The target is a glyoxalase from Gammaproteobacteria. The binding site spans several strands and their neighboring loops.

Target sequence: MSNLNVLEIKSFVPAQDFTTSKQFYLSLGFELITEFGDVAYLRLGQCAFLLQNTHQRPHQGNTMMHLLVEDAQSWFDHVKTLQLEERFESKVTDLITQPWGMLEFCLVDPSDVLWRIGQRIG

The starting design is a 70-residue helical minibinder: MLTKEELEFIQEALYQLSRYKKNEKKFKKAVEYVLEQAKELAKKGKIDEETIKKILKEQAELYYKLFFEK

A model of the two together, with the target as the first chain:
Amino acid sequence: MSNLNVLEIKSFVPAQDFTTSKQFYLSLGFELITEFGDVAYLRLGQCAFLLQNTHQRPHQGNTMMHLLVEDAQSWFDHVKTLQLEERFESKVTDLITQPWGMLEFCLVDPSDVLWRIGQRIG
Amino acid sequence: MLTKEELEFIQEALYQLSRYKKNEKKFKKAVEYVLEQAKELAKKGKIDEETIKKILKEQAELYYKLFFEK
């Protein structure tokens, strides 16, 4: 019997300015676990992703991240206290009850990565 | 209450709009495209046109402000 157990799956998230993006995600509450070359391993709770320095290769793709949280209001309030729009090239929507059963807001990071952050309602 | 087909279409449409965060002209064309797709799916009885178009227009406005204002 082959062993098909997995330990983790992670996405690569682009960073046009690696230092700026690291500071952005550290501000959000991610922990920098390790950094190797042009890749930073960022974790928050049981979730993680790999931040990849793309400064030498202009980003052409579309990255959309979904963060399912236990309490979207708390996350929204947290993000608002960070003043990300003033500190970074970043934007945040209002917290909205969406017709597909999510209480969510959207966040665009300094490299135009779109995050949809929300909790399931109902 | 949205059906499974309606939910899947909305999420695919949001992904398509998000492709054009840096190009206002292409973003607006993508909005027109997803609204036309909604019309075609409604003709086939797959979705409720009025409900879905309202949602897509609201999301397009939200994304437009997120991507292109300021």
């Amino acid at each position: 019997m082959s062993n098909l157990n997995v330990l983790e799956i992670k996405s690569f998230v682009p960073a046009q300015d690696f230092t700026t993006s690291k500071q952005f995600y550290l501000s959000l509450g991610f922990e920098l676990i390790t950094e190797f070359g042009d890749v930073a391993y960022l974790r928050l709770g049981q979730c993680a992703f790999l931040l990849q320095n793309t400064h030498q290769r202009p980003h052409q793709g579309n990255t959309m991240m979904h963060l399912l949280v236990e309490d979207a209001q708390s996350w929204f309030d947290h993000v608002k206290t960070l003043q990300l729009e003033e500190r970074f090239e970043s934007k945040v929507t209002d917290l909205i009850t969406q017709p597909w059963g999510m209480l969510e807001f959207c966040l665009v990071d300094p490299s135009d990565v779109l995050w949809r952050i929300g909790q399931r309602i109902g | 209450m949205l059906t499974k087909e309606e939910l899947e279409f909305i999420q695919e449409a949001l992904y398509q709009l998000s492709r054009y965060k840096k190009n206002e002209k292409k973003f607006k064309k993508a909005v027109e495209y997803v609204l036309e797709q909604a019309k075609e799916l409604a003709k086939k009885g797959k979705i409720d046109e009025e409900t879905i178009k309202k949602i897509l227009k609201e999301q397009a406005e939200l994304y437009y402000k997120l991507f292109f204002e300021k």

The site includes target M64, Q98, V108, D112, L114 and R116 on the strands, and N62, K91, T93, P99 and W100 in the loops. The binder meets it with helix 1, helix 3 and adjoining loops. Below, target residues are always labeled as such, and all others are the binder's.

All structures are predictions, and every effect on binding is a computational judgment of the modeled interface, not a measurement. Each variant is built on and compared with the incumbent, the best design so far.

Variant 1 combines Y15F, Y63L and K70E, and the predicted effect on binding is strongly unfavorable. No reliable pose emerges. In the incumbent, Y15 rests on target N62, Y63 covers target L114 and K70 grazes target K91. Losing the ring at 63 may leave that hydrophobic patch poorly covered, though the mutations cannot be separated.

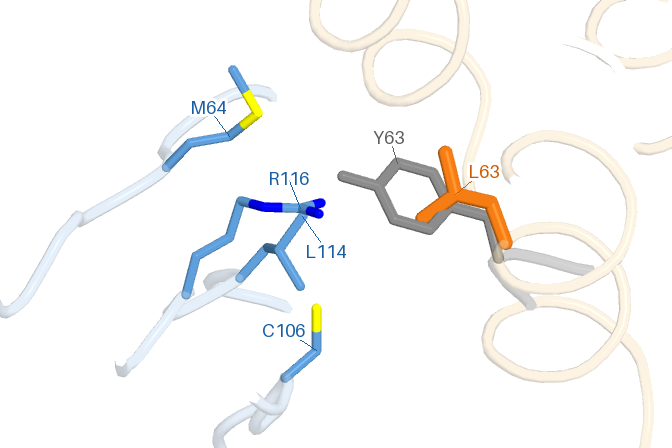
Y63L near target M64, C106, L114 and R116, with the old side chain gray, the new one orange and target residues blue. In every panel, a dashed line is a polar contact in that particular model; a bond that most other predictions lack is treated as absent in the text.

Variant 2, with A13I, Y15M and S18N, is predicted to make the binder more potent. On helix 1, S18 hydrogen-bonds to target N62, whereas N18 bonds to the backbone of target N62 and T63 and packs against target M64 and L114. The longer amide plausibly suits this stretch of exposed backbone, although it is not tested alone. M15 only brushes target M64, and I13 makes no steady contact. All three mutations carry forward.

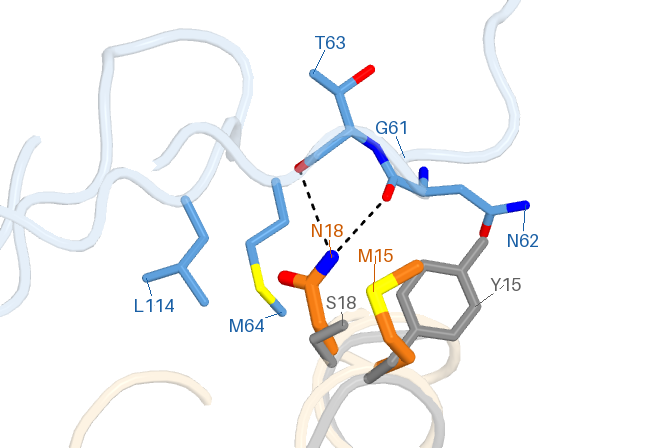
S18N and Y15M beside target G61, N62, T63, M64 and L114.

Should L2K, L66Q and K70E be made in variant 3, recognition of the target is expected to deteriorate sharply. The model cannot place this binder with confidence. L2 normally lies against target W100, and L66 against target K91, T93 and V108, so polar replacements probably weaken hydrophobic packing at both ends of the site.

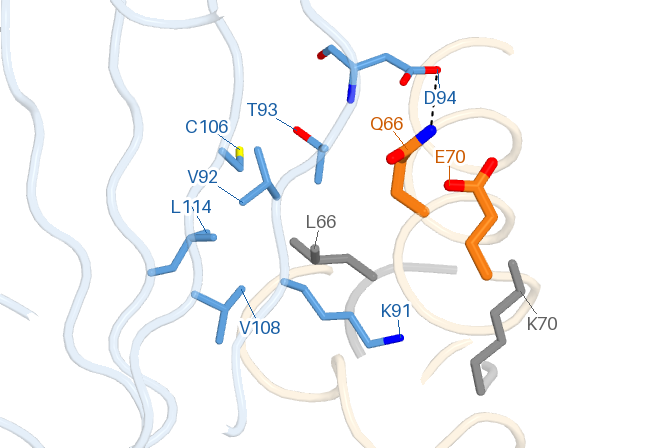
L66Q and K70E with target K91, T93, V108 and nearby residues.

Variant 4 tests M15D, K21H, L62A and K70L, and the computational call is strongly unfavorable. Its pose is uncertain. Loop residue K21 bonds to the backbone of target G61 and D112, a reach that histidine may lack. Alanine is also probably too short to replace L62 against target I96.

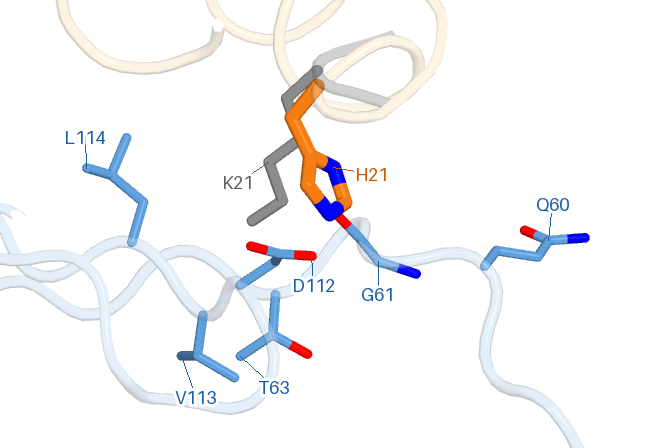
K21H near target G61, T63 and D112, with the variant overlaid on the earlier design's pose.

I10L, Q59A and L66M, in variant 5, are predicted to leave the binder far less potent. No dependable complex forms. I10 and Q59 both pack on target W100, and Q59 also hydrogen-bonds to target Q98. Alanine cannot supply that bond, while the other mutations stay hydrophobic but change shape.

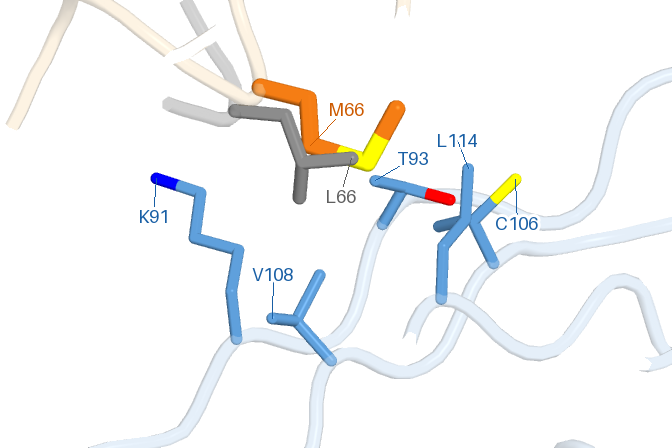
L66M among target K91, T93, C106, V108 and L114.

With L14E, N18D and K21H, variant 6 is expected to recognize the target much more poorly. The binder finds no settled position. Glutamate puts a charge where L14 meets the ring of target W100, and aspartate lacks the amide hydrogens that N18 can donate to the target backbone. Either could be costly, as could the change at K21.

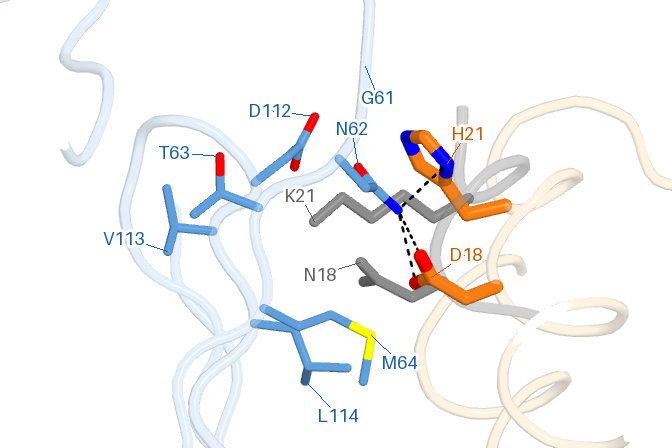
N18D and K21H near target N62, T63, M64 and D112.

For variant 7, carrying I10Y, K22D and L66F, the predicted effect is highly unfavorable. The placement is again unreliable. K22 forms a salt bridge with target D112, so aspartate would likely turn attraction into repulsion. The new rings may also crowd the spaces that I10 fills at target W100 and L66 at target V108.

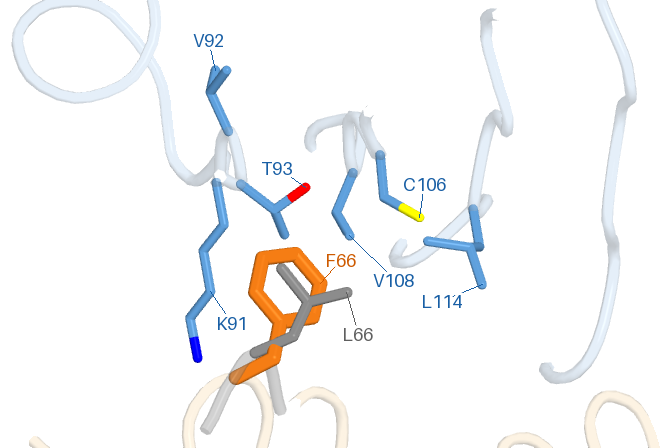
L66F near target K91, T93, V108 and L114.

Variant 8 brings L2V, M15L, L62F and K70L, which the model expects to reduce potency greatly. Here a pose survives. V2 keeps the contact with target W100, L15 packs on target M64, and F62 extends from target I96 to T93 and C106. However, L14 leaves target W100, and N18 loses target L114 and trades its backbone bond to target N62 for another bond to that residue. The added packing may come at the expense of helix 1's fit.

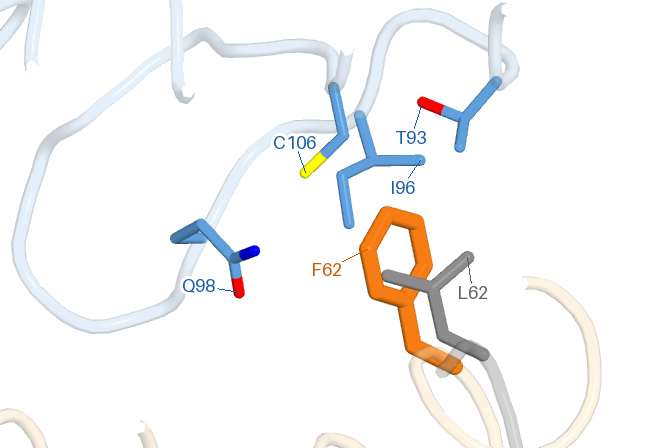
L62F against target T93, I96, Q98 and C106.

If L7N, K65R and K70R are made, as in variant 9, predicted recognition deteriorates. L7 packs on target W100, but the smaller, polar N7 hardly reaches it. Both arginines only graze target K91, like the lysines they replace, making the lost cover on the tryptophan the likeliest cause.

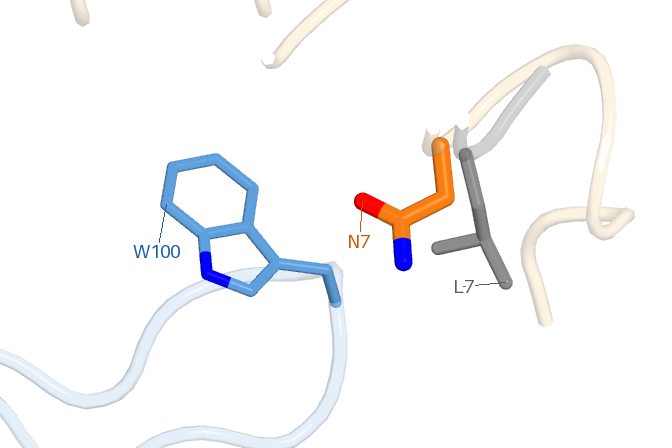
L7N next to target W100.

Variant 10 is evaluated with L14R, I55F and L62M, and the computed verdict is strongly unfavorable. No credible pose results. L14, I55 and L62 rest on target W100, P99 and I96 respectively. As with glutamate earlier, a charge at 14 may suit this nonpolar surface poorly, and phenylalanine may be too bulky at 55.

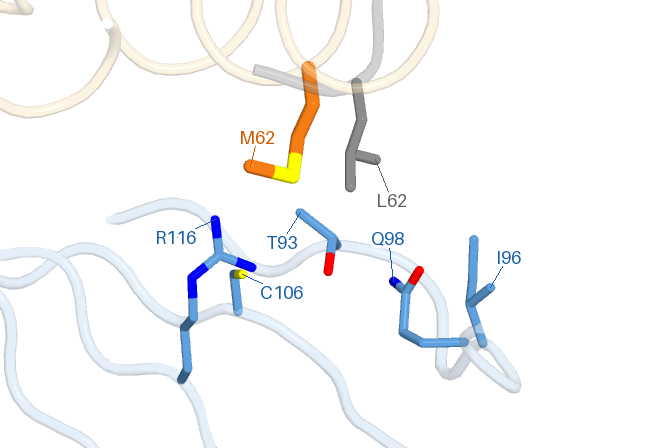
L62M near target T93, I96, Q98, C106 and R116.

Q59E, L62F and E69G give variant 11 a far lower predicted potency. The model settles on no pose. Glutamate removes the donor group of Q59, which bonds to target Q98, and glycine may loosen the tail where the E69 backbone bonds to target K91. Since L62F retains a pose in variant 8, it seems an incomplete explanation.

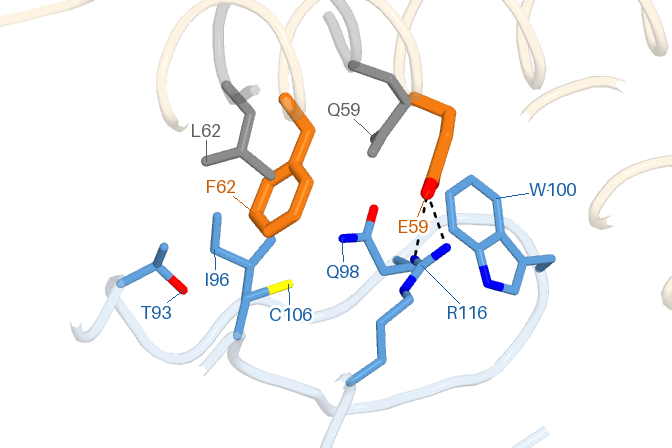
L62F and Q59E near target I96, Q98, W100 and R116.

Should K21E, Q59H and Y63R be introduced in variant 12, recognition is predicted to fall steeply. The docking is uncertain. E21 would put a negative charge beside target D112, H59 changes the geometry available for bonding to target Q98, and R63 replaces the ring on target L114 with a charge near target R116. Any of these could contribute.

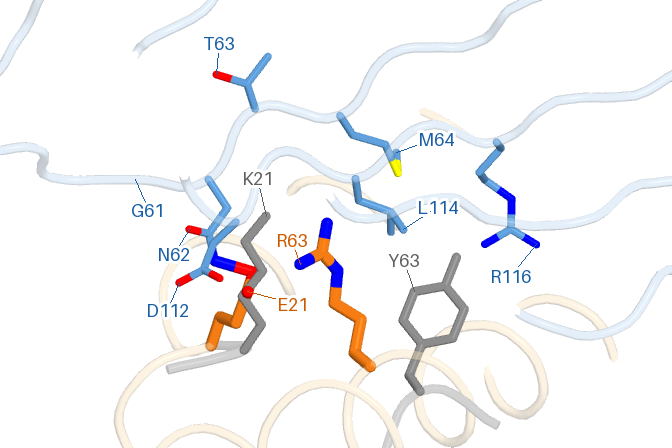
K21E and Y63R with target G61, D112, L114, R116 and their neighbors.

Variant 13 pairs I10Y and L14E with R19H, and the prediction is strongly unfavorable. It yields no trustworthy pose. R19 scarcely meets target N62, so suspicion falls on the aliphatic residues lining target W100, one made bulkier and the other charged.

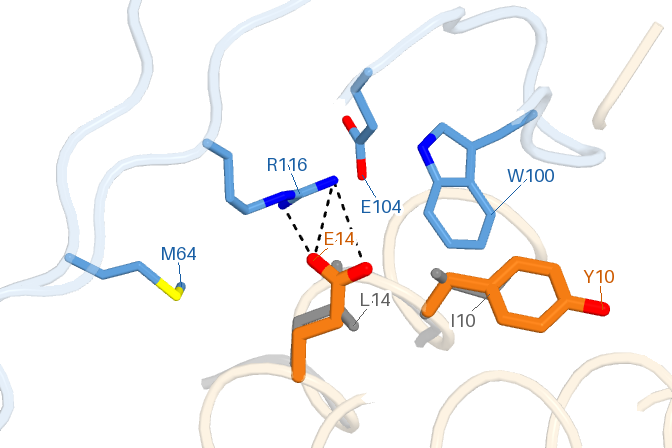
L14E and I10Y near target M64, W100, E104 and R116.

F9L, Q37K and L56I, one on each helix, are predicted to make variant 14 more potent. None of these positions touches the target steadily, before or after. Elsewhere, L14 gains packing on target R116, and Q59 and Y63 hydrogen-bond to it, while N18 loses target L114 and L62 loses target I96. The mutations may act indirectly by adjusting how the helices sit together. This becomes the incumbent.

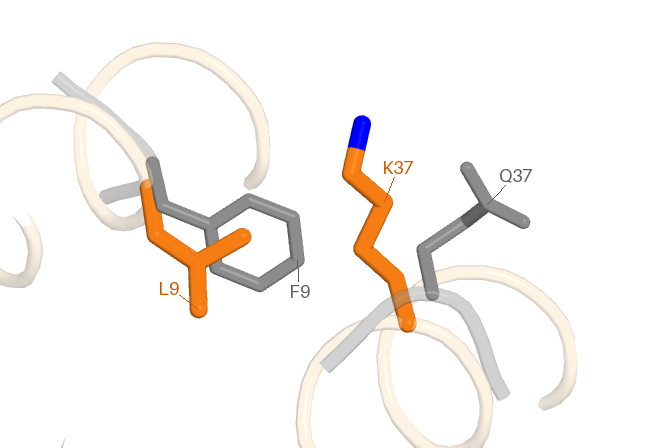
F9L and Q37K, with no target residue close enough to draw.

With M15F, K21Q and L66M in variant 15, recognition is expected to deteriorate greatly. F15 still only skims target M64, Q21 keeps the backbone bond to target D112 but not to target G61, and M66 spreads onto target C106 and L114. Meanwhile, L14 and Q59 lose target R116, and N18 loses its bond to the backbone of target N62. Broader contact at 66 apparently does not compensate.

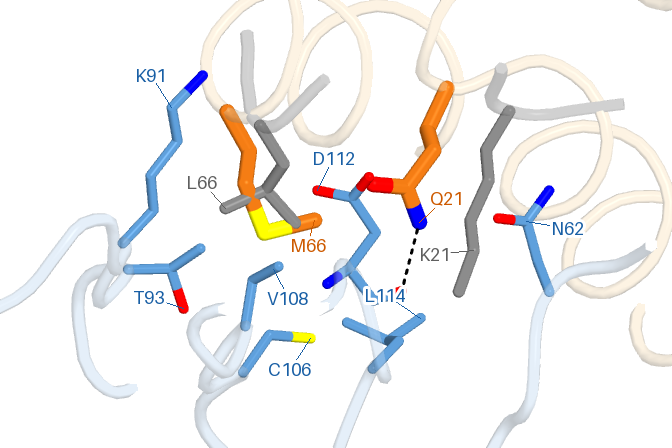
L66M and K21Q near target N62, C106, V108, D112 and L114.

Variant 16 tests T3S, V34L, L35F and I47V, and the computed effect is strongly unfavorable. These loop and helix 2 positions make no steady target contact, and the only loss is L2's packing on target P99. The contacts do not explain so large a drop, though disturbed packing within the binder might.

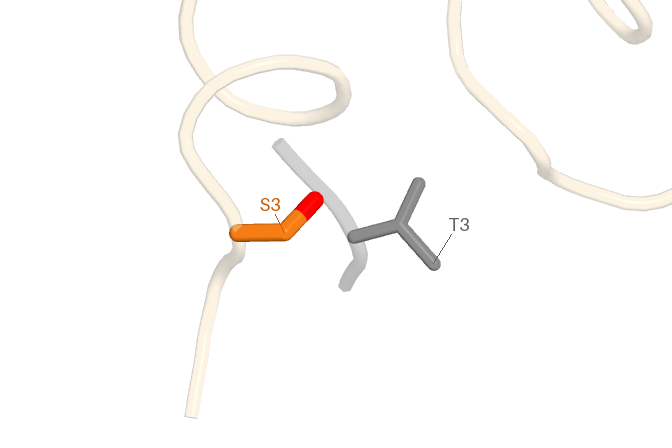
T3S, with the old binder overlaid on the new pose and no target residue close enough to draw.

K22W, L62R and L66N, in variant 17, are expected to render the binder much less potent. The model offers no firm pose. Tryptophan removes the positive charge next to target D112. Arginine and asparagine replace the leucines lying on target T93 and, for L66, target V108, probably spoiling helix 3's nonpolar face.

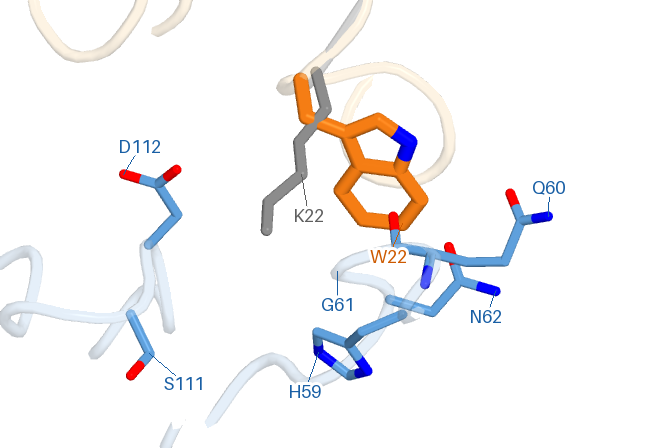
K22W near target G61, N62, S111 and D112, with the variant overlaid on the earlier design's pose.

If variant 18's Q59E, K65Q and L66E are made, predicted recognition declines sharply. Its placement is doubtful. Q59 bonds to target Q98 and R116, and although glutamate could pair with the arginine, E66 would bring a charge against hydrophobic target V108. K65 bonds to target K91 through its backbone, which glutamine could also do.

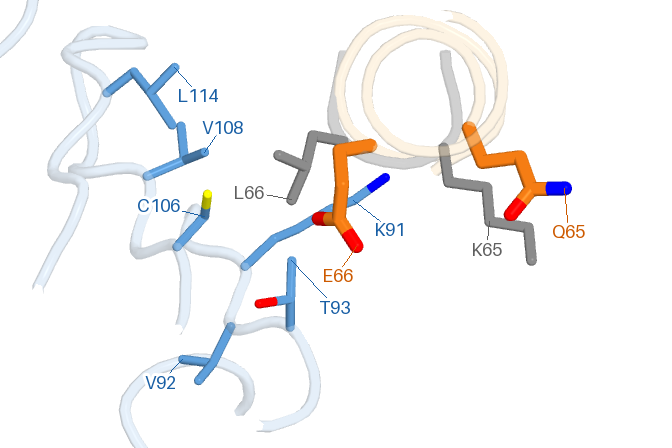
L66E and K65Q near target K91, T93 and V108, with the variant overlaid on the earlier design's pose.

Variant 19 combines E5D, Q11P, I52M and F68L, and the predicted effect is favorable. None of these positions has a steady target contact in either this variant or the incumbent. I55 gains packing on target W100, while K21 stops packing on target D112, Q59 loses its bond to target Q98 and L62 leaves target T93. Proline may reshape helix 1, but the contacts do not clearly account for the gain. All four mutations are kept.

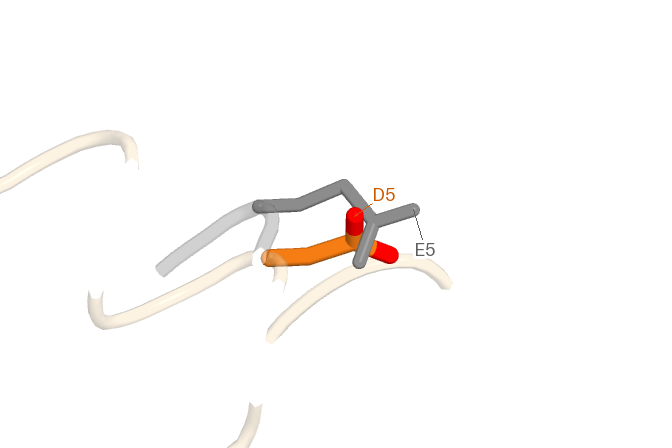
E5D, with no target residue close enough to draw.

Variant 19 is the best design overall, with a confidently modeled interface and far better predicted binding than the start. It accumulates the mutations of variants 2, 14 and 19.

Final sequence: MLTKDELELIPEILMQLNRYKKNEKKFKKAVEYVLEKAKELAKKGKIDEETMKKIIKEQAELYYKLFLEK

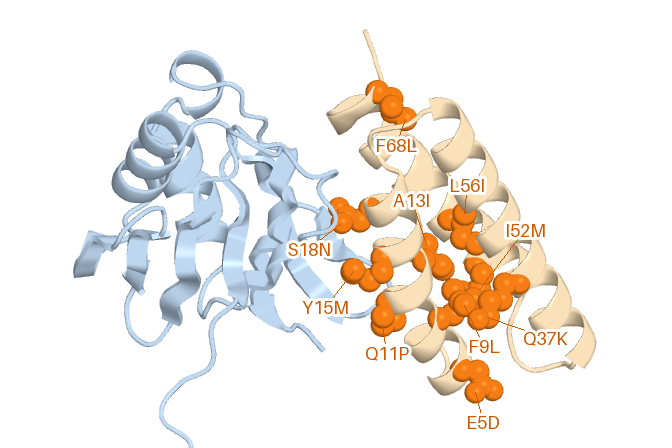
The final complex, with the target pale blue, the binder pale orange and side chains that differ from the start as orange spheres.

The predictions favor a binder that surrounds target W100 and P99 with aliphatic side chains, here L2, L7, I10, L14 and I55. They also favor leucine at 66 against target T93 and V108, with the aromatic Y63 and F67 covering target L114. Polar contacts complete the fit: the N18 amide bonds to the backbone of target N62, Q59 and Y63 bond to target R116, K21 and K22 engage target D112, and the backbone at 65 and 66 meets target K91.

They disfavor polar or charged replacements on the hydrophobic patches, acidic residues near target D112, and extra bulk at 10, 62 or 66, although each was tested only alongside other mutations. More contact at one position does not ensure better predicted binding. Positions away from the interface are worth exploring, but changes there can move the prediction in either direction.